Student: The target is tRNA-specific adenosine deaminase from Myxococcia.

Target sequence: MDVRPSDERAMDEALRLAGATGRMGNVPVGAVILVDDTIVARAANLRETLQDPTAHAEMLVLREAAAKMGSWRLEDATMVVTLEPCAMCTATIAQARIKRLVYGADEPKTGAVHHGPRLLNDHPIVVERGLKERESRALLEDFFKKLRGRE

Starting minibinder: MKEEFYTIPSLVTYLLAAEDKEKARKVAEKHGVEKIFEKIDKFPNKEMPKKIIKELKKILGLA

Predicted complex (target, then binder):
């Protein structure tokens, strides 16, 4: 795994955002976009808050980064996300021409990078996985445990 | 000007995640604390506003 110190700091931020959105009632996924080792955008899953099926952390952070940079092309950017992207988000990451993708925990059911349709195989994108995956899984497990315990 | 947010829900998530309460307070004040609370009341998921507002008030030192 070829991670940088900035990737680790970005994952810490993404995990904090995931925790916060979890407390709001959303599945706890957070994402950050780096350019030149600097955070340019951050977001978390807001699907329940917004009642928007596309409001995943990856989708929201891509929109923020593109708006801030004035370009849909994010060719110099690294996305750091707490969970393996689903097919929707993976395809969008490819469309944005993201240079590097770093994710934490695997998502065997709906993930589309290492699992399922593996949508990045024909794209020139560097993928690193497993960064702070234990922390990401703990957030998800805690969230779903609390969800099962509600009336 | 450094911390611009695409939407108010994203700003709320950032504020709830903040480790530095003083910085969070300044960002919230810059955006208008009353406007933030008004937007939270309008979140489509109506089960969230009271809990979010309560937690945000703690973080921002408002009660």
């Amino acid at each position: 795994m070829d991670v940088r110190p900035s990737d680790e700091r970005a994952m810490d931020e993404a995990l904090r955002l995931a925790g916060a959105t979890g407390r709001m009632g959303n599945v706890p996924v957070g994402a950050v976009i780096l350019v030149d080792d600097t955070i340019v955008a951050r977001a978390a899953n807001l699907r329940e808050t917004l009642q928007d099926p596309t409001a995943h952390a990856e989708m929201l952070v891509l929109r923020e980064a593109a708006a801030k940079m004035g370009s849909w092309r994010l060719e110099d950017a690294t996305m750091v996300v707490t969970l393996e992207p689903c097919a929707m988000c993976t395809a969008t990451i490819a469309q944005a021409r993201i240079k590097r993708l770093v994710y934490g925990a695997d998502e065997p059911k709906t993930g589309a990078v290492h699992h399922g349709p593996r949508l990045l195989n024909d794209h020139p994108i560097v993928v690193e996985r497993g960064l702070k995956e234990r922390e990401s899984r703990a957030l998800l497990e805690d969230f779903f445990k609390k969800l099962r315990g509600r009336e | 000007m450094k911390e611009e947010f695409y939407t108010i829900p994203s700003l709320v998530t950032y504020l709830l995640a903040a480790e530095d309460k003083e910085k969070a307070r300044k960002v919230a004040e810059k955006h208008g604390v009353e406007k933030i609370f008004e937007k939270i009341d309008k979140f489509p998921n109506k089960e969230m506003p009271k809990k979010i507002i309560k937690e945000l008030k703690k973080i921002l030192g408002l009660a």

Tutor: All structures and outcomes here are computed predictions, with nothing measured experimentally.

Student: What happens in the first round, with binder substitutions Thr13 to Leu and Met48 to Asp?

Tutor: The pair is predicted to destabilize the complex greatly. Thr13 originally touches target Thr21, and Met48 lies against target Met24, Gly25, Glu48 and Thr49; afterward, no reliable pose emerges. Aspartate may repel target Glu48, but either substitution could be responsible.

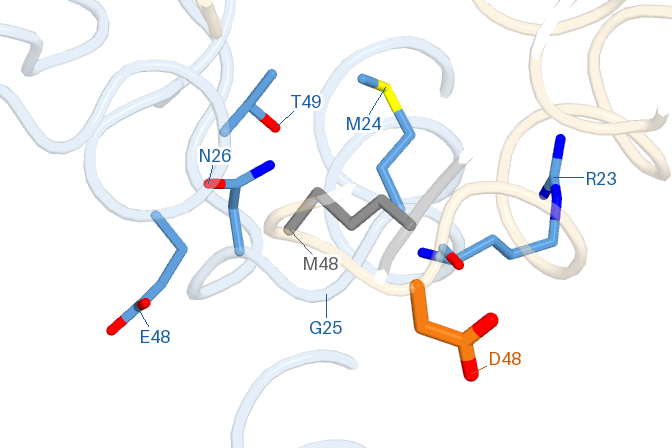
Met48 to Asp is overlaid on the earlier pose, with the old side chain gray, the new orange, and target residues including Met24, Glu48 and Thr49 blue. Only one of the repeated predictions is pictured each time, with dashes for its possible hydrogen bonds; the discussion ignores those that don't recur across predictions.

Student: What about Glu4 to Lys with Leu16 to Met?

Tutor: By the model, binding is far less likely. Glu4 only grazes the target, whereas Leu16 contacts target Met24 and hydrogen-bonds through its backbone to target Arg23. The variant cannot be placed confidently, and the two effects cannot be separated.

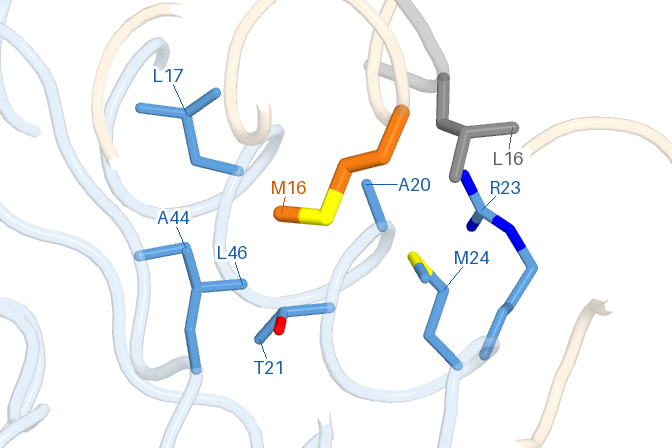
Leu16 to Met is shown near target Ala20, Arg23 and Met24.

Student: And Leu16 to Val alone?

Tutor: That is predicted to destabilize the complex sharply, leaving no dependable pose. Shorter, beta-branched valine may reach target Met24 poorly and suit the first helix less well.

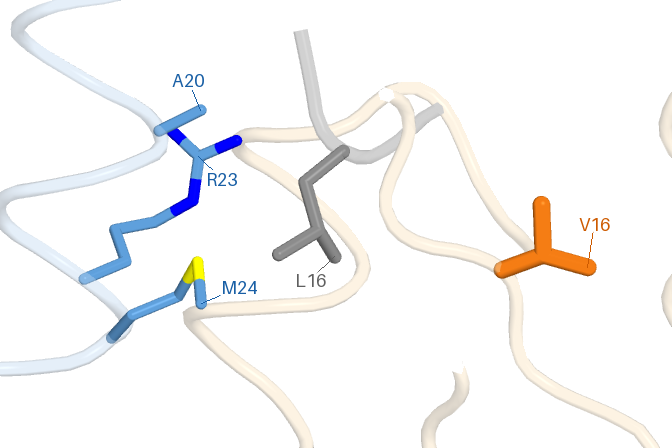
Leu16 to Val is overlaid on the earlier pose beside target Ala20, Arg23 and Met24.

Student: What does Ala18 to Ser do?

Tutor: It is predicted to stabilize the complex greatly, and becomes the running best. Neither side chain at this loop position steadily touches the target. Elsewhere, binder Ser10 gains a hydrogen bond and packing with target Glu64, and binder Thr13 meets target Ala44, so the benefit seems indirect.

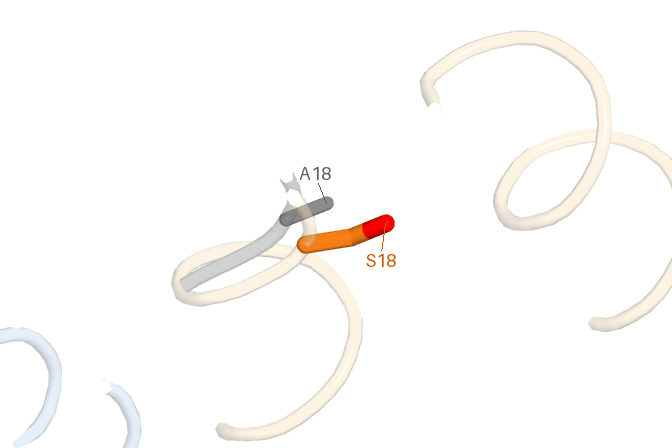
Ala18 to Ser is shown with no target residue close enough to draw.

Student: With Ser18 carried forward, how does Ile52 to Asn fare?

Tutor: The model makes it much less likely to bind. Ile52, in the fourth helix, rests against target Met24, and asparagine yields no trustworthy arrangement. A polar amide probably replaces that hydrophobic contact poorly.

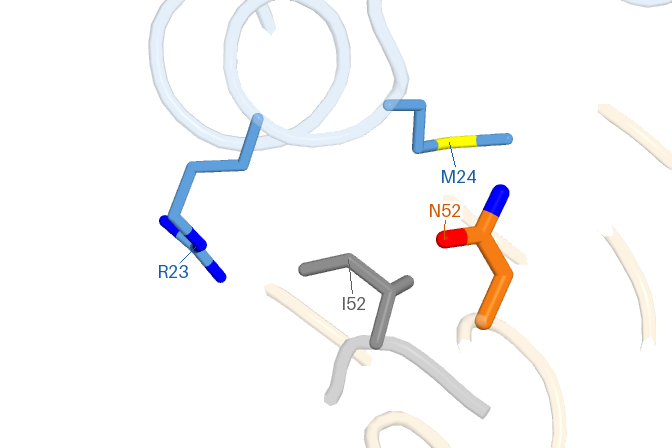
Ile52 to Asn is superimposed on the earlier pose near target Arg23 and Met24.

Student: And Ile52 to Glu?

Tutor: Strong destabilization is predicted here too, again without a credible pose. Putting a charge against target Met24 is plausibly costly, since a carboxylate prefers water.

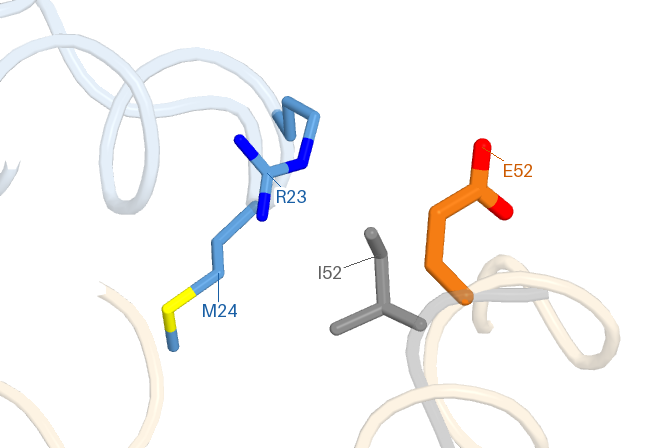
Ile52 to Glu is overlaid on the earlier pose beside target Arg23 and Met24.

Student: What comes of Tyr14 to His?

Tutor: The design is far less likely to bind, by the model. Both rings lean on target Arg42 from the first helix, but binder Tyr6 and Thr7 lose hydrogen bonds to target Glu64. Binder Val12 gains contact with target Met24, apparently too little compensation.

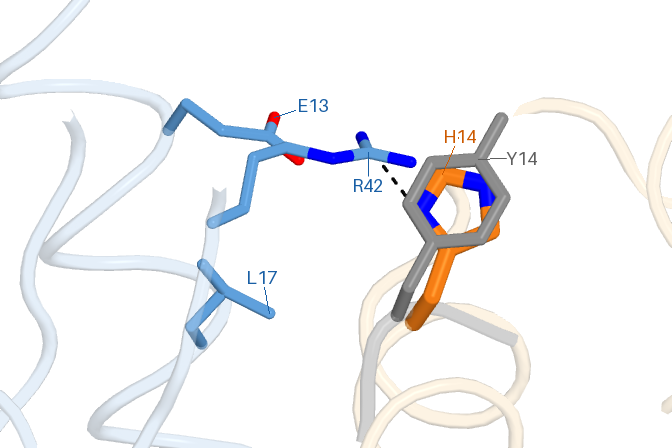
Tyr14 to His appears with target Glu13, Leu17 and Arg42.

Student: How about Pro44 to Ala?

Tutor: It is predicted to destabilize the complex severely. This loop proline nestles against target Leu50 and Gln51, while the alanine variant has no convincing placement. The ring may supply both fit and backbone restraint.

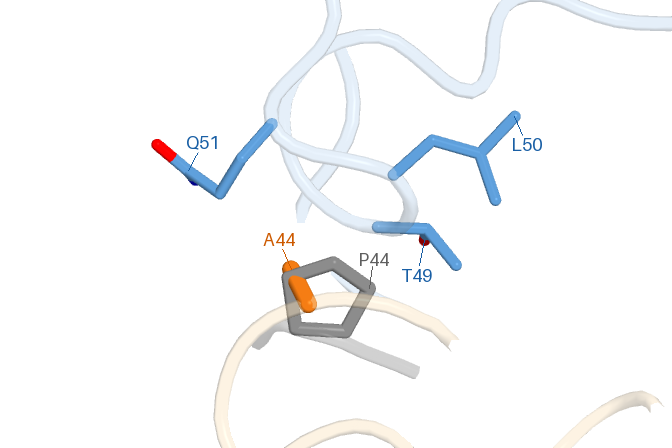
Pro44 to Ala is shown beside target Thr49, Leu50 and Gln51.

Student: And Glu4 to Gln together with Pro44 to Phe?

Tutor: Binding becomes much less likely in the model, with no reliable pose. Since Glu4 only brushes target Glu64 and Lys68, losing proline is the likelier cause, though this round does not isolate it.

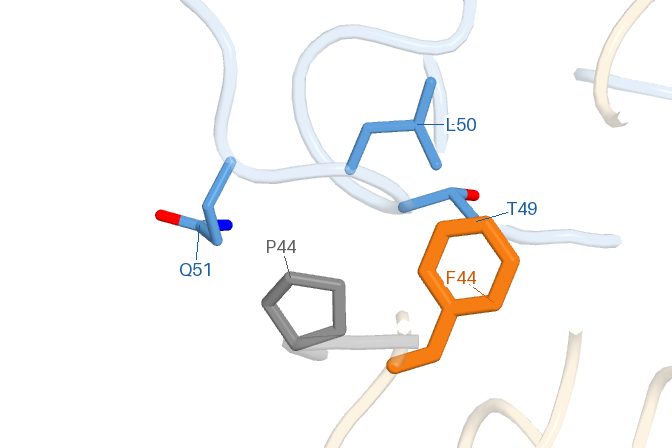
Pro44 to Phe is laid over the earlier pose near target Thr49, Leu50 and Gln51.

Student: What happens with Ile52 to Leu?

Tutor: The complex is predicted to be greatly destabilized. Leucine still touches target Met24, but despite new contacts elsewhere, the binder loses hydrogen bonds to target Arg23 and Thr49 and its salt bridge to target Arg16. Shape seems to matter here as well as hydrophobicity.

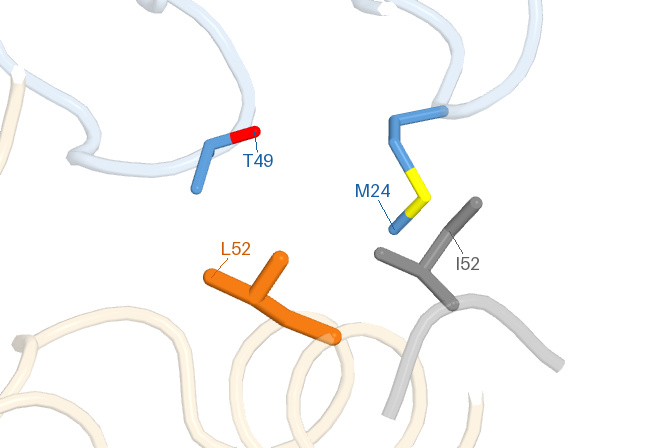
Ile52 to Leu appears near target Met24 and Thr49, with the old binder overlaid on the new pose.

Student: What about Phe43 to Leu?

Tutor: By the model, it is far less likely to bind. The loop phenylalanine covers target Thr49 and Leu50; with leucine, the binder's placement is uncertain. The broad ring may fill that surface better.

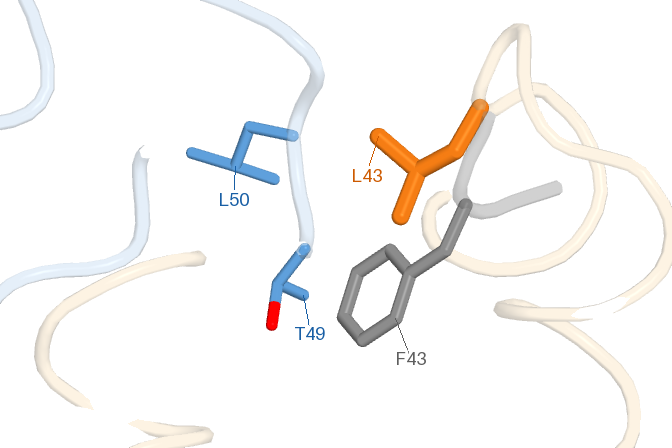
Phe43 to Leu is drawn with target Thr49 and Leu50.

Student: And Glu55 to Leu?

Tutor: A large destabilization is predicted. Glutamate forms a salt bridge from the fourth helix to target Arg23, whereas leucine makes no lasting contact. Binder Ser10 also loses its hydrogen bond to target Glu64, and both losses may contribute.

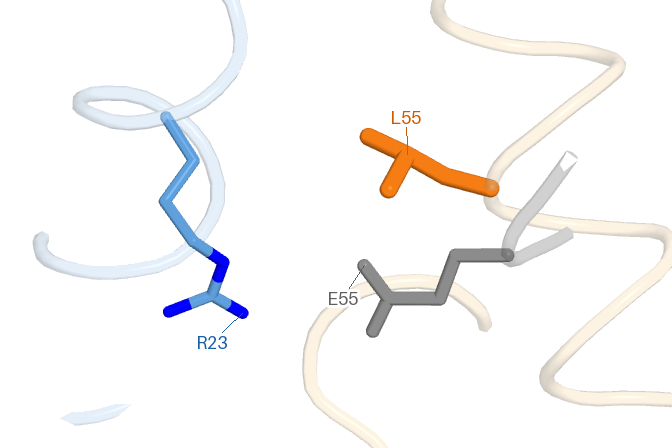
Glu55 to Leu is shown beside target Arg23.

Student: How do Tyr6 to Arg and Asn45 to His fare together?

Tutor: They make binding far less likely, by the model. Arg6 keeps tyrosine's backbone hydrogen bond to target Glu64 and adds one to target Ala67. His45, however, merely skims target Thr49, losing asparagine's hydrogen bonds to the backbone of target Glu48 and Thr49. Binder Glu55's salt bridge also disappears. Neither loop substitution can be blamed alone.

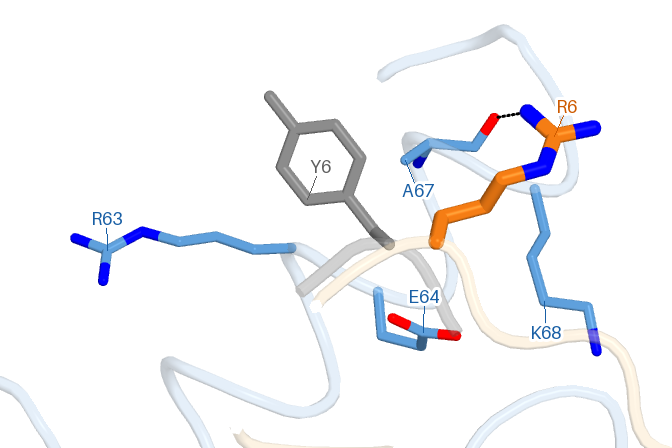
Tyr6 to Arg appears near target Glu64, Ala67 and Lys68.

Student: What does Glu19 to Tyr do?

Tutor: Predicted stability is about unchanged, so the running best keeps Glu19. Tyrosine preserves this loop's packing against target Arg16 without the salt bridge, suggesting that this charge pair is dispensable.

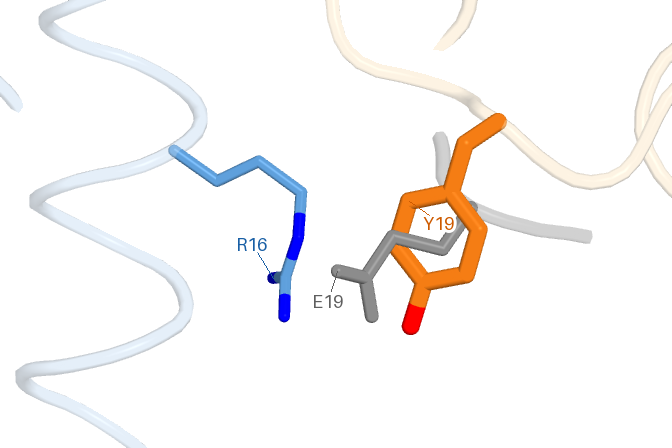
Glu19 to Tyr is drawn beside target Arg16.

Student: And Thr13 to Ser?

Tutor: It is predicted to stabilize the complex and joins the running best. Threonine touches target Ala44 and Leu46; serine sits against target Ala43 and Ala44 and hydrogen-bonds to the latter's backbone. Dropping a methyl may let the first helix settle differently. Among other shifts, binder Ser10 switches its hydrogen bond from target Glu64 to target Arg42's backbone, and binder Leu16 and Glu19 lose polar contacts.

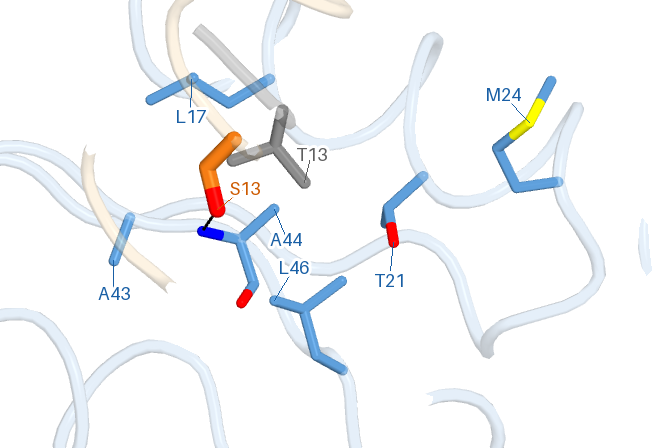
Thr13 to Ser is shown with target Ala43, Ala44 and Leu46.

Student: On that design, what about Lys2 to Glu with Pro9 to Glu?

Tutor: The model finds this more likely to bind, and both carry forward. Position 2 goes from grazing target Lys68 to no steady contact. In the first helix, Glu9 keeps proline's contacts with target Leu50 and Leu60 and adds Leu46, perhaps through its methylene groups. Binder Asn45 gains hydrogen bonds to target Glu48 and Thr49. The credit belongs to the pair.

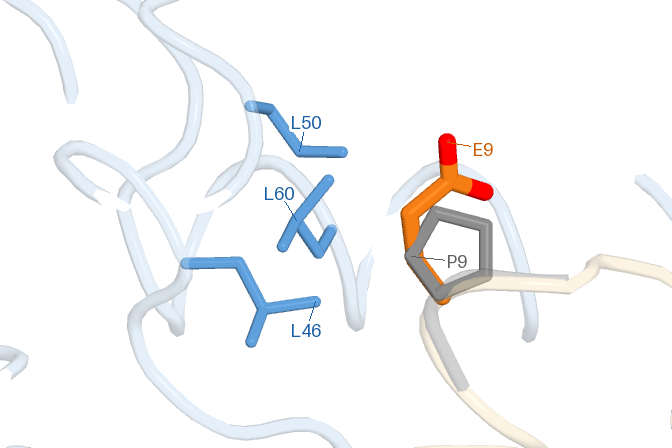
Pro9 to Glu appears among target Leu46, Leu50 and Leu60.

Student: What follows from Glu3 to Gln with Phe43 to Leu?

Tutor: Together they are predicted to destabilize the complex greatly. Neutral Gln3 loses the loop's salt bridge to target Arg42, and Leu43 retains target Leu50 but loses Thr49. Binder Asn45 also gives up its hydrogen bonds to target Glu48. Phe43 to Leu already fares badly alone, so Gln3's share is unclear.

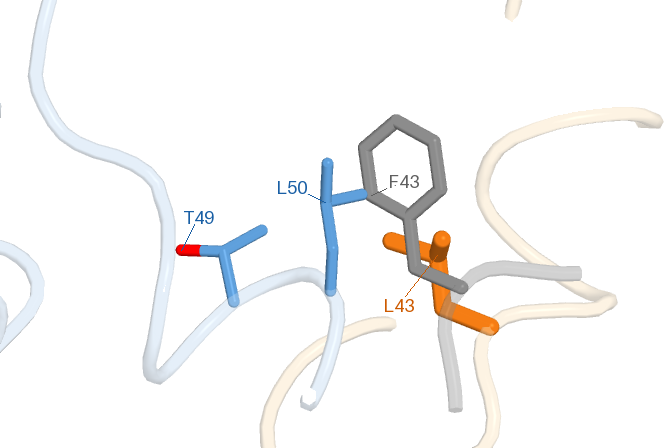
Phe43 to Leu is shown against target Thr49 and Leu50.

Student: How does Ile52 to Val fare?

Tutor: It is much less likely to bind, by the model. Isoleucine now presses against target Met24 and Thr49, which valine scarcely reaches, and contacts with target Arg16, Glu48 and Gln51 are lost elsewhere. Valine is probably too short.

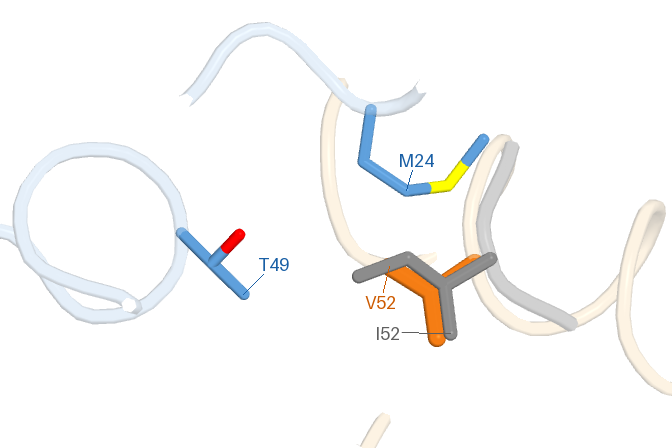
Ile52 to Val is drawn near target Met24 and Thr49.

Student: And Met48 to Arg?

Tutor: It is predicted to destabilize the complex strongly. Arginine keeps methionine's packing from the fourth helix, adding a salt bridge to target Glu48 and hydrogen bonds to the backbone of target Met24 and Gly25. Yet binder Pro44 loses target Gln51, and binder Asn45 loses hydrogen bonds to target Glu48 and Thr49. Disturbing that loop may outweigh the gains.

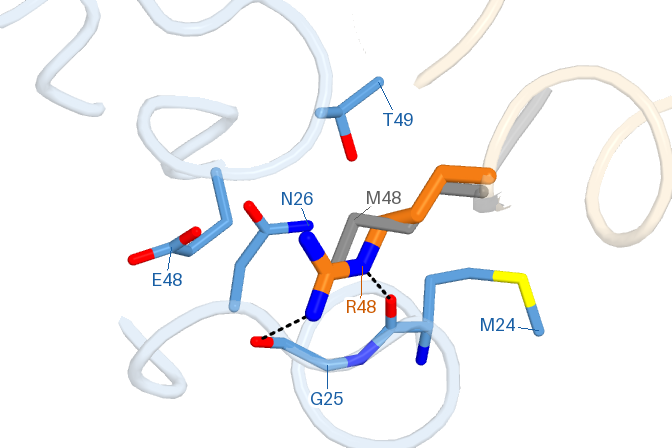
Met48 to Arg appears with target Met24, Gly25, Glu48 and Thr49.

Student: Which design is best overall?

Tutor: The one combining Ala18 to Ser, Thr13 to Ser, Lys2 to Glu and Pro9 to Glu. By the model, it is far more likely to bind than the start, with a confidently predicted interface.

Final sequence: MEEEFYTIESLVSYLLASEDKEKARKVAEKHGVEKIFEKIDKFPNKEMPKKIIKELKKILGLA

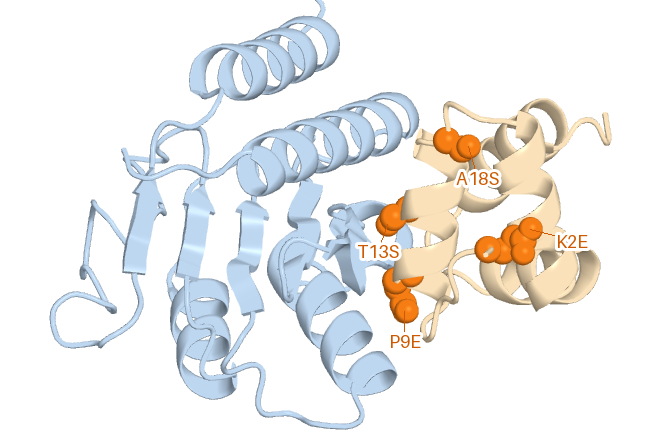
The whole final complex shows the target in pale blue, the binder in pale orange, and side chains differing from the start as orange spheres.

Student: What does this target want from a binder?

Tutor: The predictions favor closely fitting hydrophobic side chains, binder Leu16, Met48 and Ile52, around target Met24, Gly25 and Thr49. Along target Glu48 to Gln51, they favor a binder loop with aromatic Phe43, rigid Pro44 and probably hydrogen-bonding Asn45.

In and around the binder's first helix, they favor small, polar Ser13 against target Ala44, Tyr14 against target Arg42, and Ser18 outside the contact surface, with Tyr6 and Thr7 hydrogen-bonding to target Glu64. Binder Glu2 and Glu9 are supported only together. Glu55 is preferred to leucine, although it ends up against target Met24 without its salt bridge, while position 19 tolerates tyrosine.

They argue against either charge at binder position 48, polar residues at 52, and even conservative swaps at 16, 43 and 52, where exact shape appears to count.